A binder for this site has to cover a small nonpolar patch while accommodating the charged side chains and exposed backbone around it. The site belongs to a bacterial C_GCAxxG_C_C family protein, and the binder is a 70-residue miniprotein with three helices. Every structure and outcome here is a prediction, with no measured affinity behind it.

Target sequence: MSRKEKAMELFESGYNCSQAVVLAFADLLGVDEKALARLTSSFGGGMGRLREVCGAVSGMFMVAGLLYGYDGAETGAKKAEHYARIQHLAERFSQDTGSIVCRELLGLDRKKDSPTPDKRTEEYYKKRPCRELVGLAAEILEEMIEEK

Starting binder: QNWIEIFEQLSAAELQRMIRGMEALEAEVLAQKGLGDEGEYERRLKETRLLKFQLKVARDIVRERDRRNQ

Predicted starting complex, target first:
Amino acid sequence: MSRKEKAMELFESGYNCSQAVVLAFADLLGVDEKALARLTSSFGGGMGRLREVCGAVSGMFMVAGLLYGYDGAETGAKKAEHYARIQHLAERFSQDTGSIVCRELLGLDRKKDSPTPDKRTEEYYKKRPCRELVGLAAEILEEMIEEK
Amino acid sequence: QNWIEIFEQLSAAELQRMIRGMEALEAEVLAQKGLGDEGEYERRLKETRLLKFQLKVARDIVRERDRRNQ
């Protein structure tokens, strides 16, 4: 099963977009899966339904951070290298979608939704691009990992 | 009412034609890089890519719906 397929399956099982992307790579990350799920829980709905950065994108950044990120009070060179990596991931995602922002991807006019999550009905999955966004994010990460 | 509900009223074939049109528009917009206001170029490219993405999502939903109804 590809990372793309696993992420999409995890999303369909009820995980949020950020959880689905990160957990699809859990075997590579060296972090307890329950801890990963808790950490990423904040980032669904474009950061807790603020409809800012897409949860699939924030999940992509967190995986890149755990695999390649700097971990100390570093000089500018290490930060610049990692931030270039993050910008590359964001560009790759937006080339296919046009945006990394949840409200733009969903076509919402407002910046913030209520904290109440939507029901995970069959209609929810048919009417939302989030499953496809999660798959795309996982695919982009897999491409990056394989190039290294 | 969201863009998925609007676009799913179209057939998969109609959506595919619109996607090809957006691909052509995207190529035209990309050819304008560096030729005018950079903010306008970025806005047009973003809008074009968002619409193309929306059409692709809707096409896939309609195709799955049609396959299920066979």
């Amino acid at each position: 099963m590809s990372r793309k397929e696993k992420a999409m399956e995890l999303f369909e099982s009820g995980y949020n977009c950020s959880q689905a992307v990160v957990l699809a790579f859990a075997d590579l990350l060296g972090v307890d899966e329950k801890a990963l799920a808790r950490l990423t829980s904040s980032f669904g709905g474009g950061m807790g339904r603020l409809r800012e950065v897409c949860g699939a994108v924030s999940g992509m950044f967190m995986v890149a951070g755990l695999l390649y990120g700097y971990d100390g009070a570093e000089t500018g060179a290490k930060k610049a290298e990692h931030y270039a990596r993050i910008q590359h991931l964001a560009e790759r995602f937006s080339q296919d979608t046009g945006s990394i922002v949840c409200r733009e991807l969903l076509g919402l006019d407002r910046k913030k939704d209520s904290p109440t999550p939507d029901k995970r009905t069959e209609e929810y999955y048919k009417k939302r691009p989030c499953r496809e966004l999660v798959g795309l994010a996982a695919e982009i990460l897999e491409e990056m990992i394989e190039e290294k | 009412q969201n863009w998925i509900e609007i676009f799913e009223q179209l057939s998969a074939a109609e959506l595919q034609r619109m996607i090809r049109g957006m691909e052509a528009l995207e190529a035209e917009v990309l050819a304008q890089k560096g030729l005018g206001d950079e903010g306008e170029y970025e806005r047009r490219l973003k809008e074009t890519r968002l619409l193309k993405f929306q059409l692709k999502v809707a096409r896939d939903i309609v195709r799955e719906r049609d396959r299920r109804n066979q």

In the starting model, binder helix 3 lies across the target's Thr97, Gly98, Leu105, Pro129 and Leu133, while helix 1 meets the target's Lys127 and Arg128. Each variant is made from, and compared with, the best design so far, called the baseline. All swaps are in the binder, and all residues numbered above 70 belong to the target.

## Variant 1: F53N

Phe53, on binder helix 3, rests against the target's Thr97, Pro129 and Leu133. With asparagine in its place, predicted affinity falls sharply. No reliable bound arrangement emerges, probably because a small amide cannot cover this largely nonpolar patch.

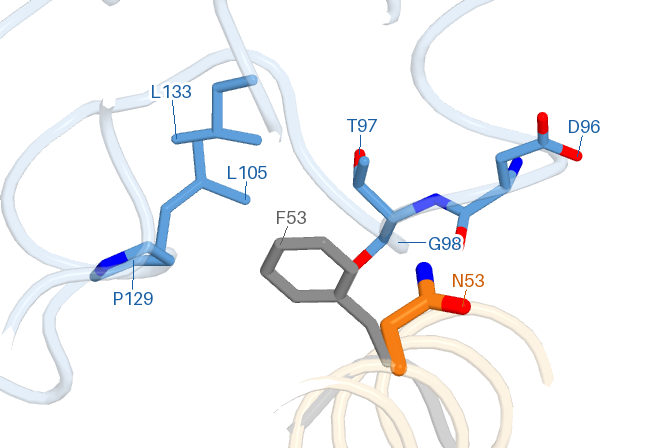
F53N laid onto the baseline pose, with the old side chain gray, the new one orange, and target Asp96, Thr97, Gly98, Leu105, Pro129 and Leu133 blue. In every panel, a dashed line is a polar contact in that particular model; the text follows the consensus of the predictions, so the two can differ.

## Variant 2: F53Y

Tyrosine keeps the ring that meets target Thr97, Pro129 and Leu133, and adds a hydroxyl. Predicted affinity again falls steeply, and the binder's placement is uncertain. An aromatic ring alone seems insufficient, as the hydroxyl may lack either room or a hydrogen-bond partner.

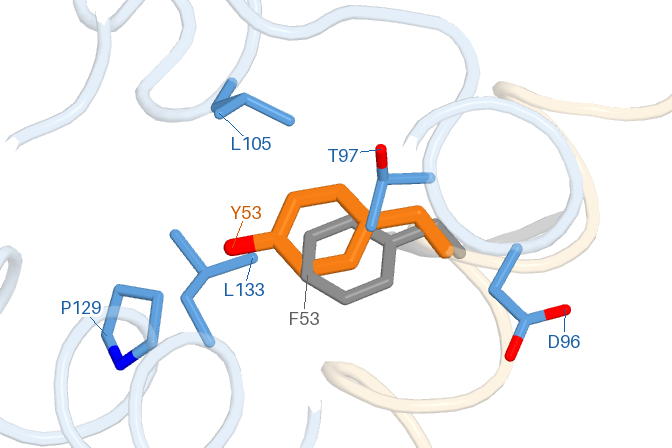
F53Y beside target Asp96, Thr97, Leu105, Pro129 and Leu133.

## Variant 3: L50K

Leu50, a helical turn from Phe53, lies against target Gly98, Ser99 and Leu105. When it becomes lysine, predicted affinity falls. Lys50 only grazes Thr97, Gly98 and Glu104, which suggests that it brings a charge to the interface without gaining a firm partner.

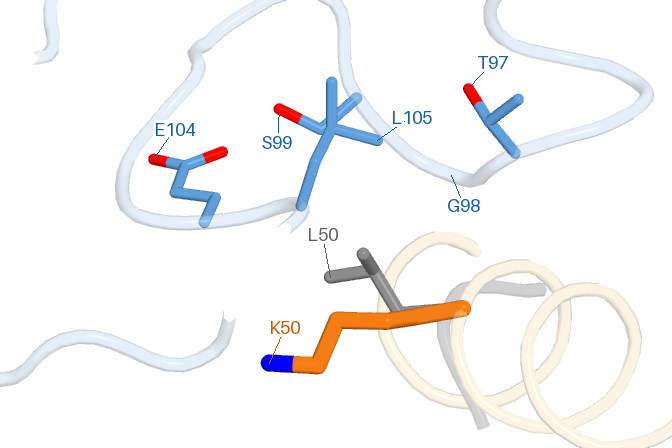
L50K with target Thr97, Gly98, Ser99, Glu104 and Leu105.

## Variant 4: I4N/E8S

Both swaps are in helix 1, where Ile4 contacts target Lys127 and Arg128, and Glu8 forms a salt bridge with Lys127. Predicted affinity is about unchanged, and the baseline stays. Asn4 brushes Tyr125 and Pro129, and Ser8 has no lasting contact. Elsewhere, binder Glu64 pairs with target Arg128, perhaps offsetting the losses, while binder Asp60 nears the similarly charged Glu132.

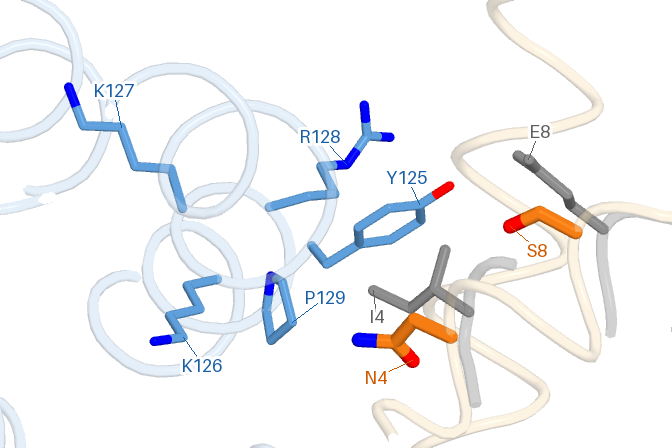
I4N/E8S with target Tyr125, Lys126, Lys127, Arg128 and Pro129.

## Variant 5: L50A/F53R

This variant trims Leu50, which covers target Gly98, Ser99 and Leu105, and puts arginine where Phe53 meets Thr97, Pro129 and Leu133. A large fall in predicted affinity follows, with no dependable pose. Lost packing and a charge on the nonpolar patch are both plausible causes, and they cannot be separated here.

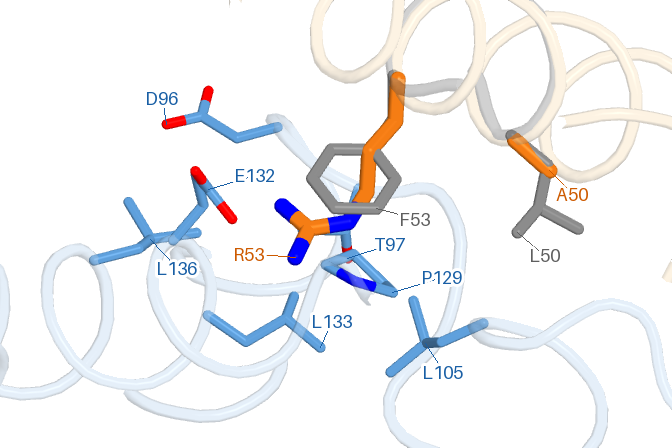
L50A/F53R laid onto the baseline pose, with target Asp96, Thr97, Leu105, Pro129, Glu132, Leu133 and Leu136.

## Variant 6: K46Q/L50Y

On helix 3, glutamine replaces Lys46, the salt-bridge partner of target Glu104, and tyrosine replaces Leu50 over Gly98, Ser99 and Leu105. Predicted affinity falls far below the baseline, and the complex cannot be modelled with confidence. The missing charge pair, a bulky ring against the target's loop, or both could be responsible.

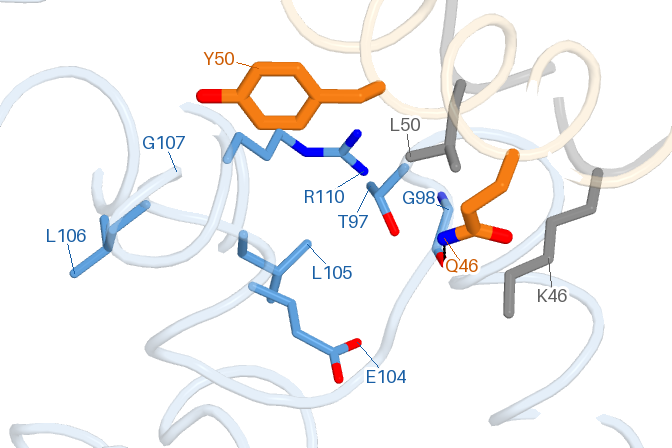
K46Q/L50Y near target Thr97, Gly98, Glu104, Leu105, Leu106, Gly107 and Arg110.

## Variant 7: I6E

Ile6, on helix 1, has no steady contact with the target. With glutamate there, predicted affinity rises, and I6E joins the baseline. Glu6 makes no steady contact either, but the pose shifts: binder Glu5 hydrogen-bonds to target Tyr125, Glu64 pairs with Arg128, and Asp60 approaches the like charge of Glu132. The benefit appears indirect, possibly arising from how helix 1 sits.

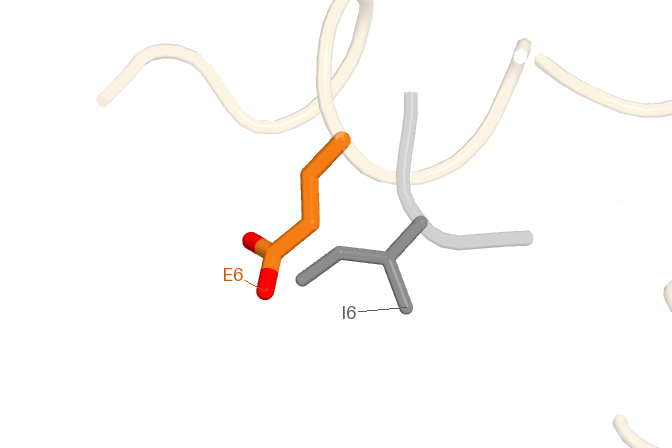
I6E, with no target residue close enough to be drawn.

## Variant 8: F53V/D60A

Valine replaces Phe53, now against target Thr97 and Leu133, while alanine removes the charge of Asp60 near Glu132. Predicted affinity falls heavily, leaving no trustworthy pose. Any relief of repulsion is probably outweighed by the loss of the ring, although neither swap is tested alone.

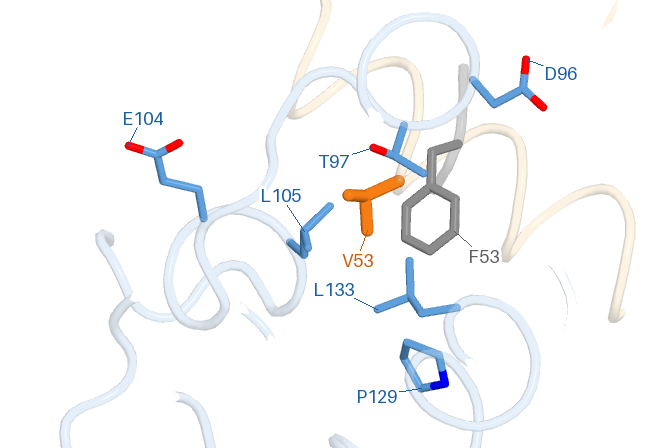
F53V laid onto the baseline pose, with target Asp96, Thr97, Glu104, Leu105, Pro129 and Leu133.

## Variant 9: E8Q

In this baseline, Glu8 hydrogen-bonds to target Tyr124. On swapping it for glutamine, predicted affinity falls. Gln8 bonds to the backbone of Lys126 instead, but binder Trp3 loses its hold on Pro129 and the Leu106 backbone, and Glu5 loses its bond to Tyr125. The new bond apparently does not repay these losses.

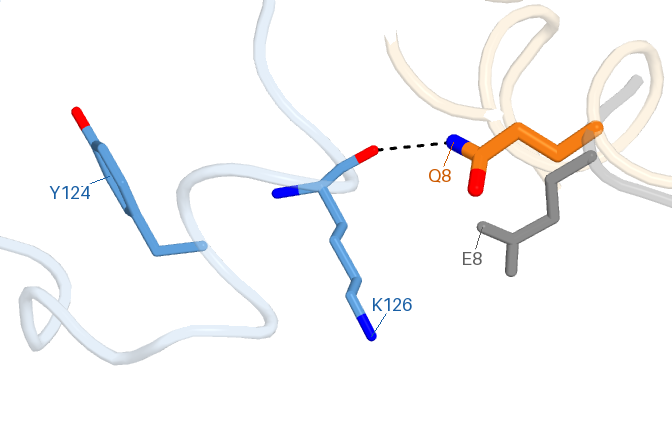
E8Q with target Tyr124 and Lys126.

## Variant 10: E26H

Histidine replaces Glu26, a helix 2 residue that only skims target Gln95. The fall in predicted affinity is large, and the binder has no well-defined placement. So faint a contact does not explain the result.

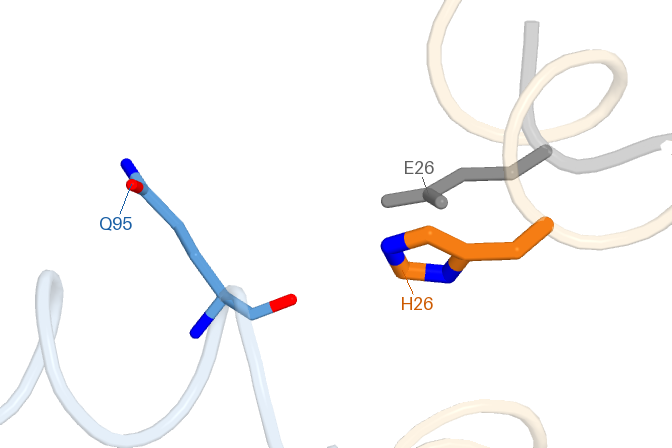
E26H laid onto the baseline pose, beside target Gln95.

## Variant 11: Q9K/I61R

Lysine replaces Gln9, which has no stable target contact on helix 1, and arginine replaces Ile61, which leans on target Arg128 from helix 3. Predicted affinity rises, and both swaps are carried forward.

Arg61 hydrogen-bonds to the backbone of Tyr125, Lys126 and Arg128 and forms a salt bridge with Glu132, despite the nearby positive charge of Arg131. The pose shifts, with binder Asn2 and Ile4 leaving Tyr125 for Lys127 and Trp3 losing its bond to Leu106. Arginine can donate hydrogen bonds to several carbonyls at once, and Lys9 finds no partner, so Arg61 is the likelier contributor, though its effect is not isolated.

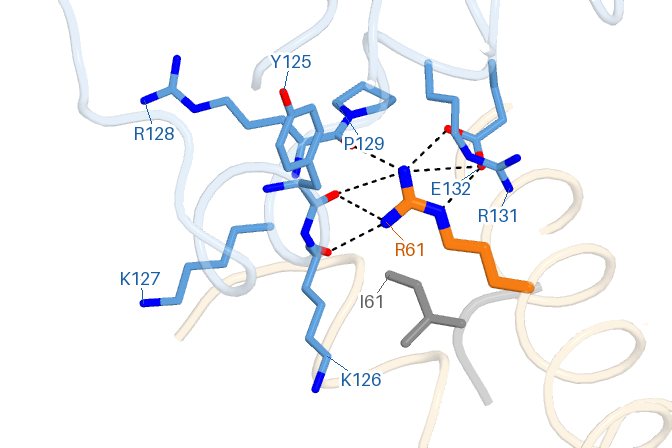
I61R among target Tyr125, Lys126, Lys127, Arg128, Pro129, Arg131 and Glu132.

## Variant 12: V29T/L50M

Threonine replaces Val29 on helix 2, which lacks a steady target contact, and methionine replaces Leu50 over target Gly98 and Leu105. Predicted affinity holds roughly level, and neither swap is kept. Thr29 remains out of contact, Met50 lies against Gly98 and Glu104, and binder Phe53 also reaches Asp96. A flexible, uncharged side chain seems an adequate substitute for leucine.

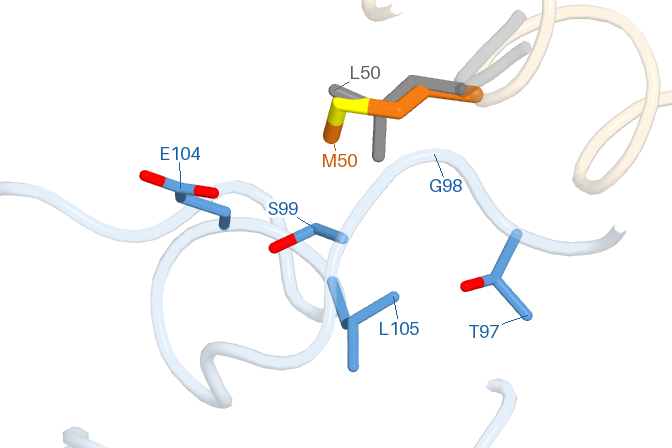
L50M with target Thr97, Gly98, Ser99, Glu104 and Leu105.

## Variant 13: I4V/R61Q

Valine shortens Ile4, which touches target Lys127, Arg128 and Pro129, while glutamine replaces Arg61, with its backbone bonds and salt bridge to Glu132. Predicted affinity falls sharply. Val4 still finds contact, at Lys126 and Lys127, whereas Gln61 scarcely reaches Tyr125, Lys126, Arg128 and Glu132. Binder Asn2 and Glu5 also lose their contacts with Lys127. This fits a need for arginine's length and charge, but I4V may share the blame.

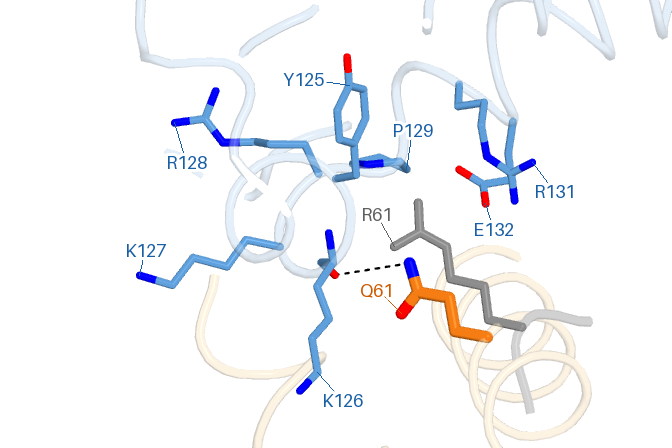
R61Q among target Tyr125, Lys126, Lys127, Arg128, Pro129, Arg131 and Glu132.

## Variant 14: L50N

Asparagine takes the place of Leu50 against target Gly98 and Leu105. There is little change in predicted affinity, so leucine stays. Asn50 hydrogen-bonds to the Thr97 backbone and Phe53 gains Asp96, while binder Asn2 and Ile4 stop packing against Lys127 and Trp3 leaves Pro129. A bond to exposed backbone may compensate for lost nonpolar contact.

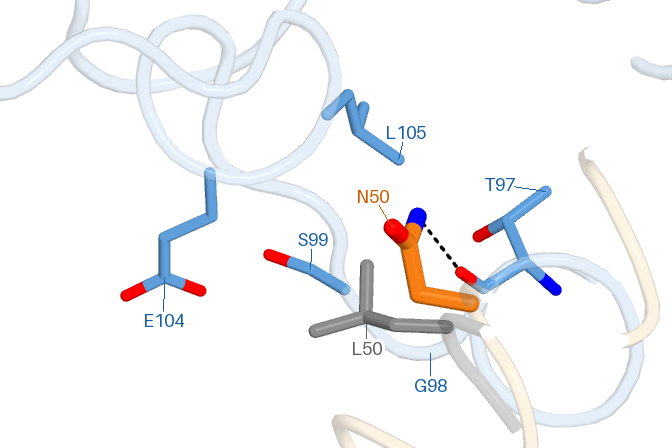
L50N with target Thr97, Gly98, Ser99, Glu104 and Leu105.

## Variant 15: F53T

Threonine replaces the ring that covers target Thr97, Pro129 and Leu133, and predicted affinity falls. Thr53 bonds to the backbone of Asp96 and Thr97, and binder Lys46 settles against Glu104, but Asn2, Trp3 and Ile4 lose packing contacts. Here, hydrogen bonds seem unable to replace the ring. The fall is milder than for earlier Phe53 swaps, although the baseline also differs.

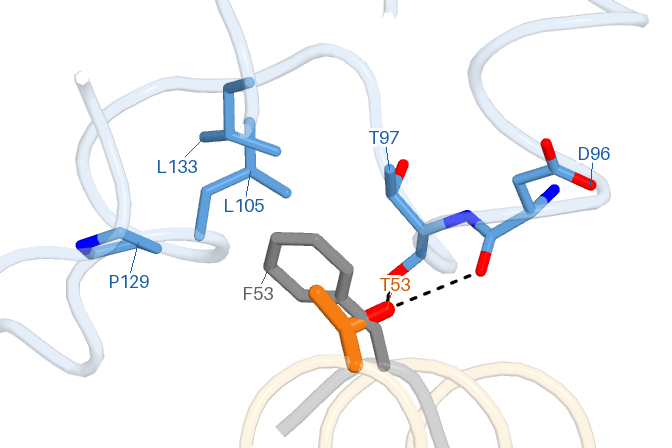
F53T beside target Asp96, Thr97, Leu105, Pro129 and Leu133.

## Variant 16: E8Q

The swap from variant 9 recurs on a baseline carrying Q9K/I61R, in which Glu8 has no steady target contact. Predicted affinity rises, and E8Q is kept. Gln8 again bonds to the Lys126 backbone. Binder Asn2 gains packing and a backbone bond at target Leu106, and Glu5 meets Lys126, although Asn2 and Ile4 lose packing against Lys127 and Trp3 leaves Pro129. The reversal may arise because Glu8 no longer has a bond to give up.

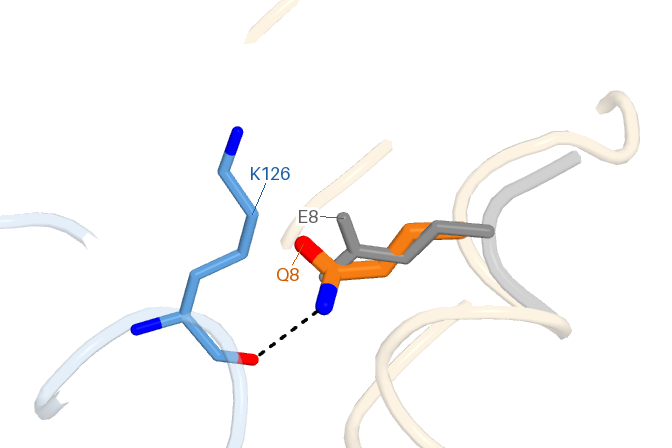
E8Q beside target Lys126.

## Variant 17: E5F

Phenylalanine replaces Glu5, which lies along target Lys126 and Lys127 from helix 1. Predicted affinity stays about the same, and the swap is not retained. Phe5 touches the same lysines, suggesting that this contact depends little on charge.

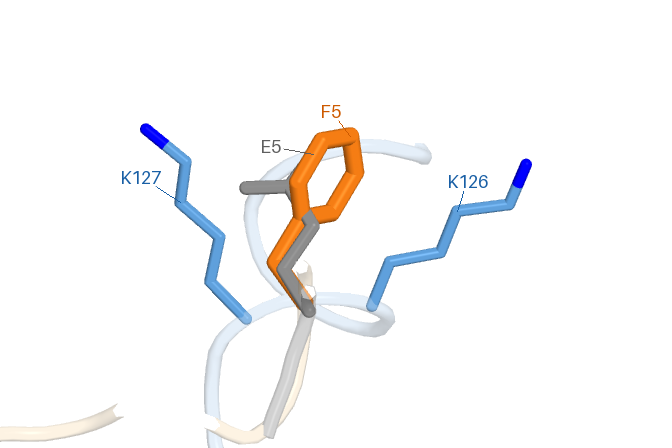
E5F with target Lys126 and Lys127.

## The resulting design

The best design is variant 16, which carries I6E/E8Q/Q9K/I61R. Its predicted affinity is far above that of the start, and its interface is modelled with confidence.

Final binder: QNWIEEFQKLSAAELQRMIRGMEALEAEVLAQKGLGDEGEYERRLKETRLLKFQLKVARDRVRERDRRNQ

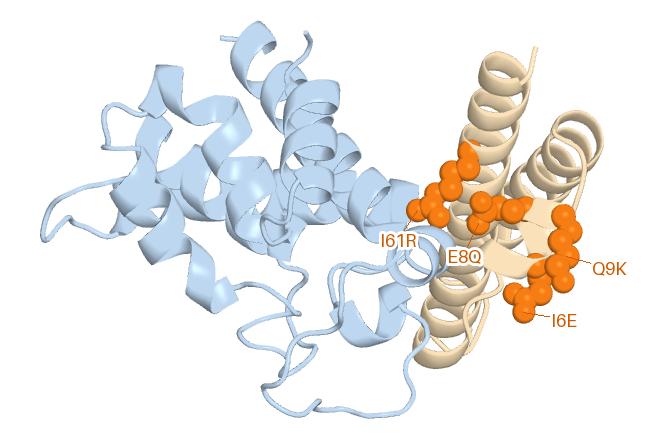
The whole final complex, with the target pale blue, the binder pale orange, and side chains that differ from the start as orange spheres.

## What this target wants from a binder

The predictions favor an interface carried by binder helix 3, with phenylalanine at position 53 over target Thr97, Pro129 and Leu133. Every variant that replaces it fares worse, even with tyrosine. They also favor arginine at position 61, reaching Glu132 and the backbone of Tyr125, Lys126 and Arg128, though that evidence comes from paired swaps. Position 50 accepts an uncharged side chain of moderate size, whether leucine, methionine or asparagine. Salt bridges from binder Lys46 to target Glu104 and from binder Glu64 to target Arg131 flank these contacts.

Helix 1 is more adaptable. Glutamate is favored over isoleucine at position 6 without a direct contact, position 5 takes glutamate or phenylalanine, and glutamine at position 8 helps only on the later baseline. The predictions argue against lysine at position 50 and histidine at position 26, against the pairs K46Q/L50Y and I4V/R61Q, and most consistently against giving up Phe53.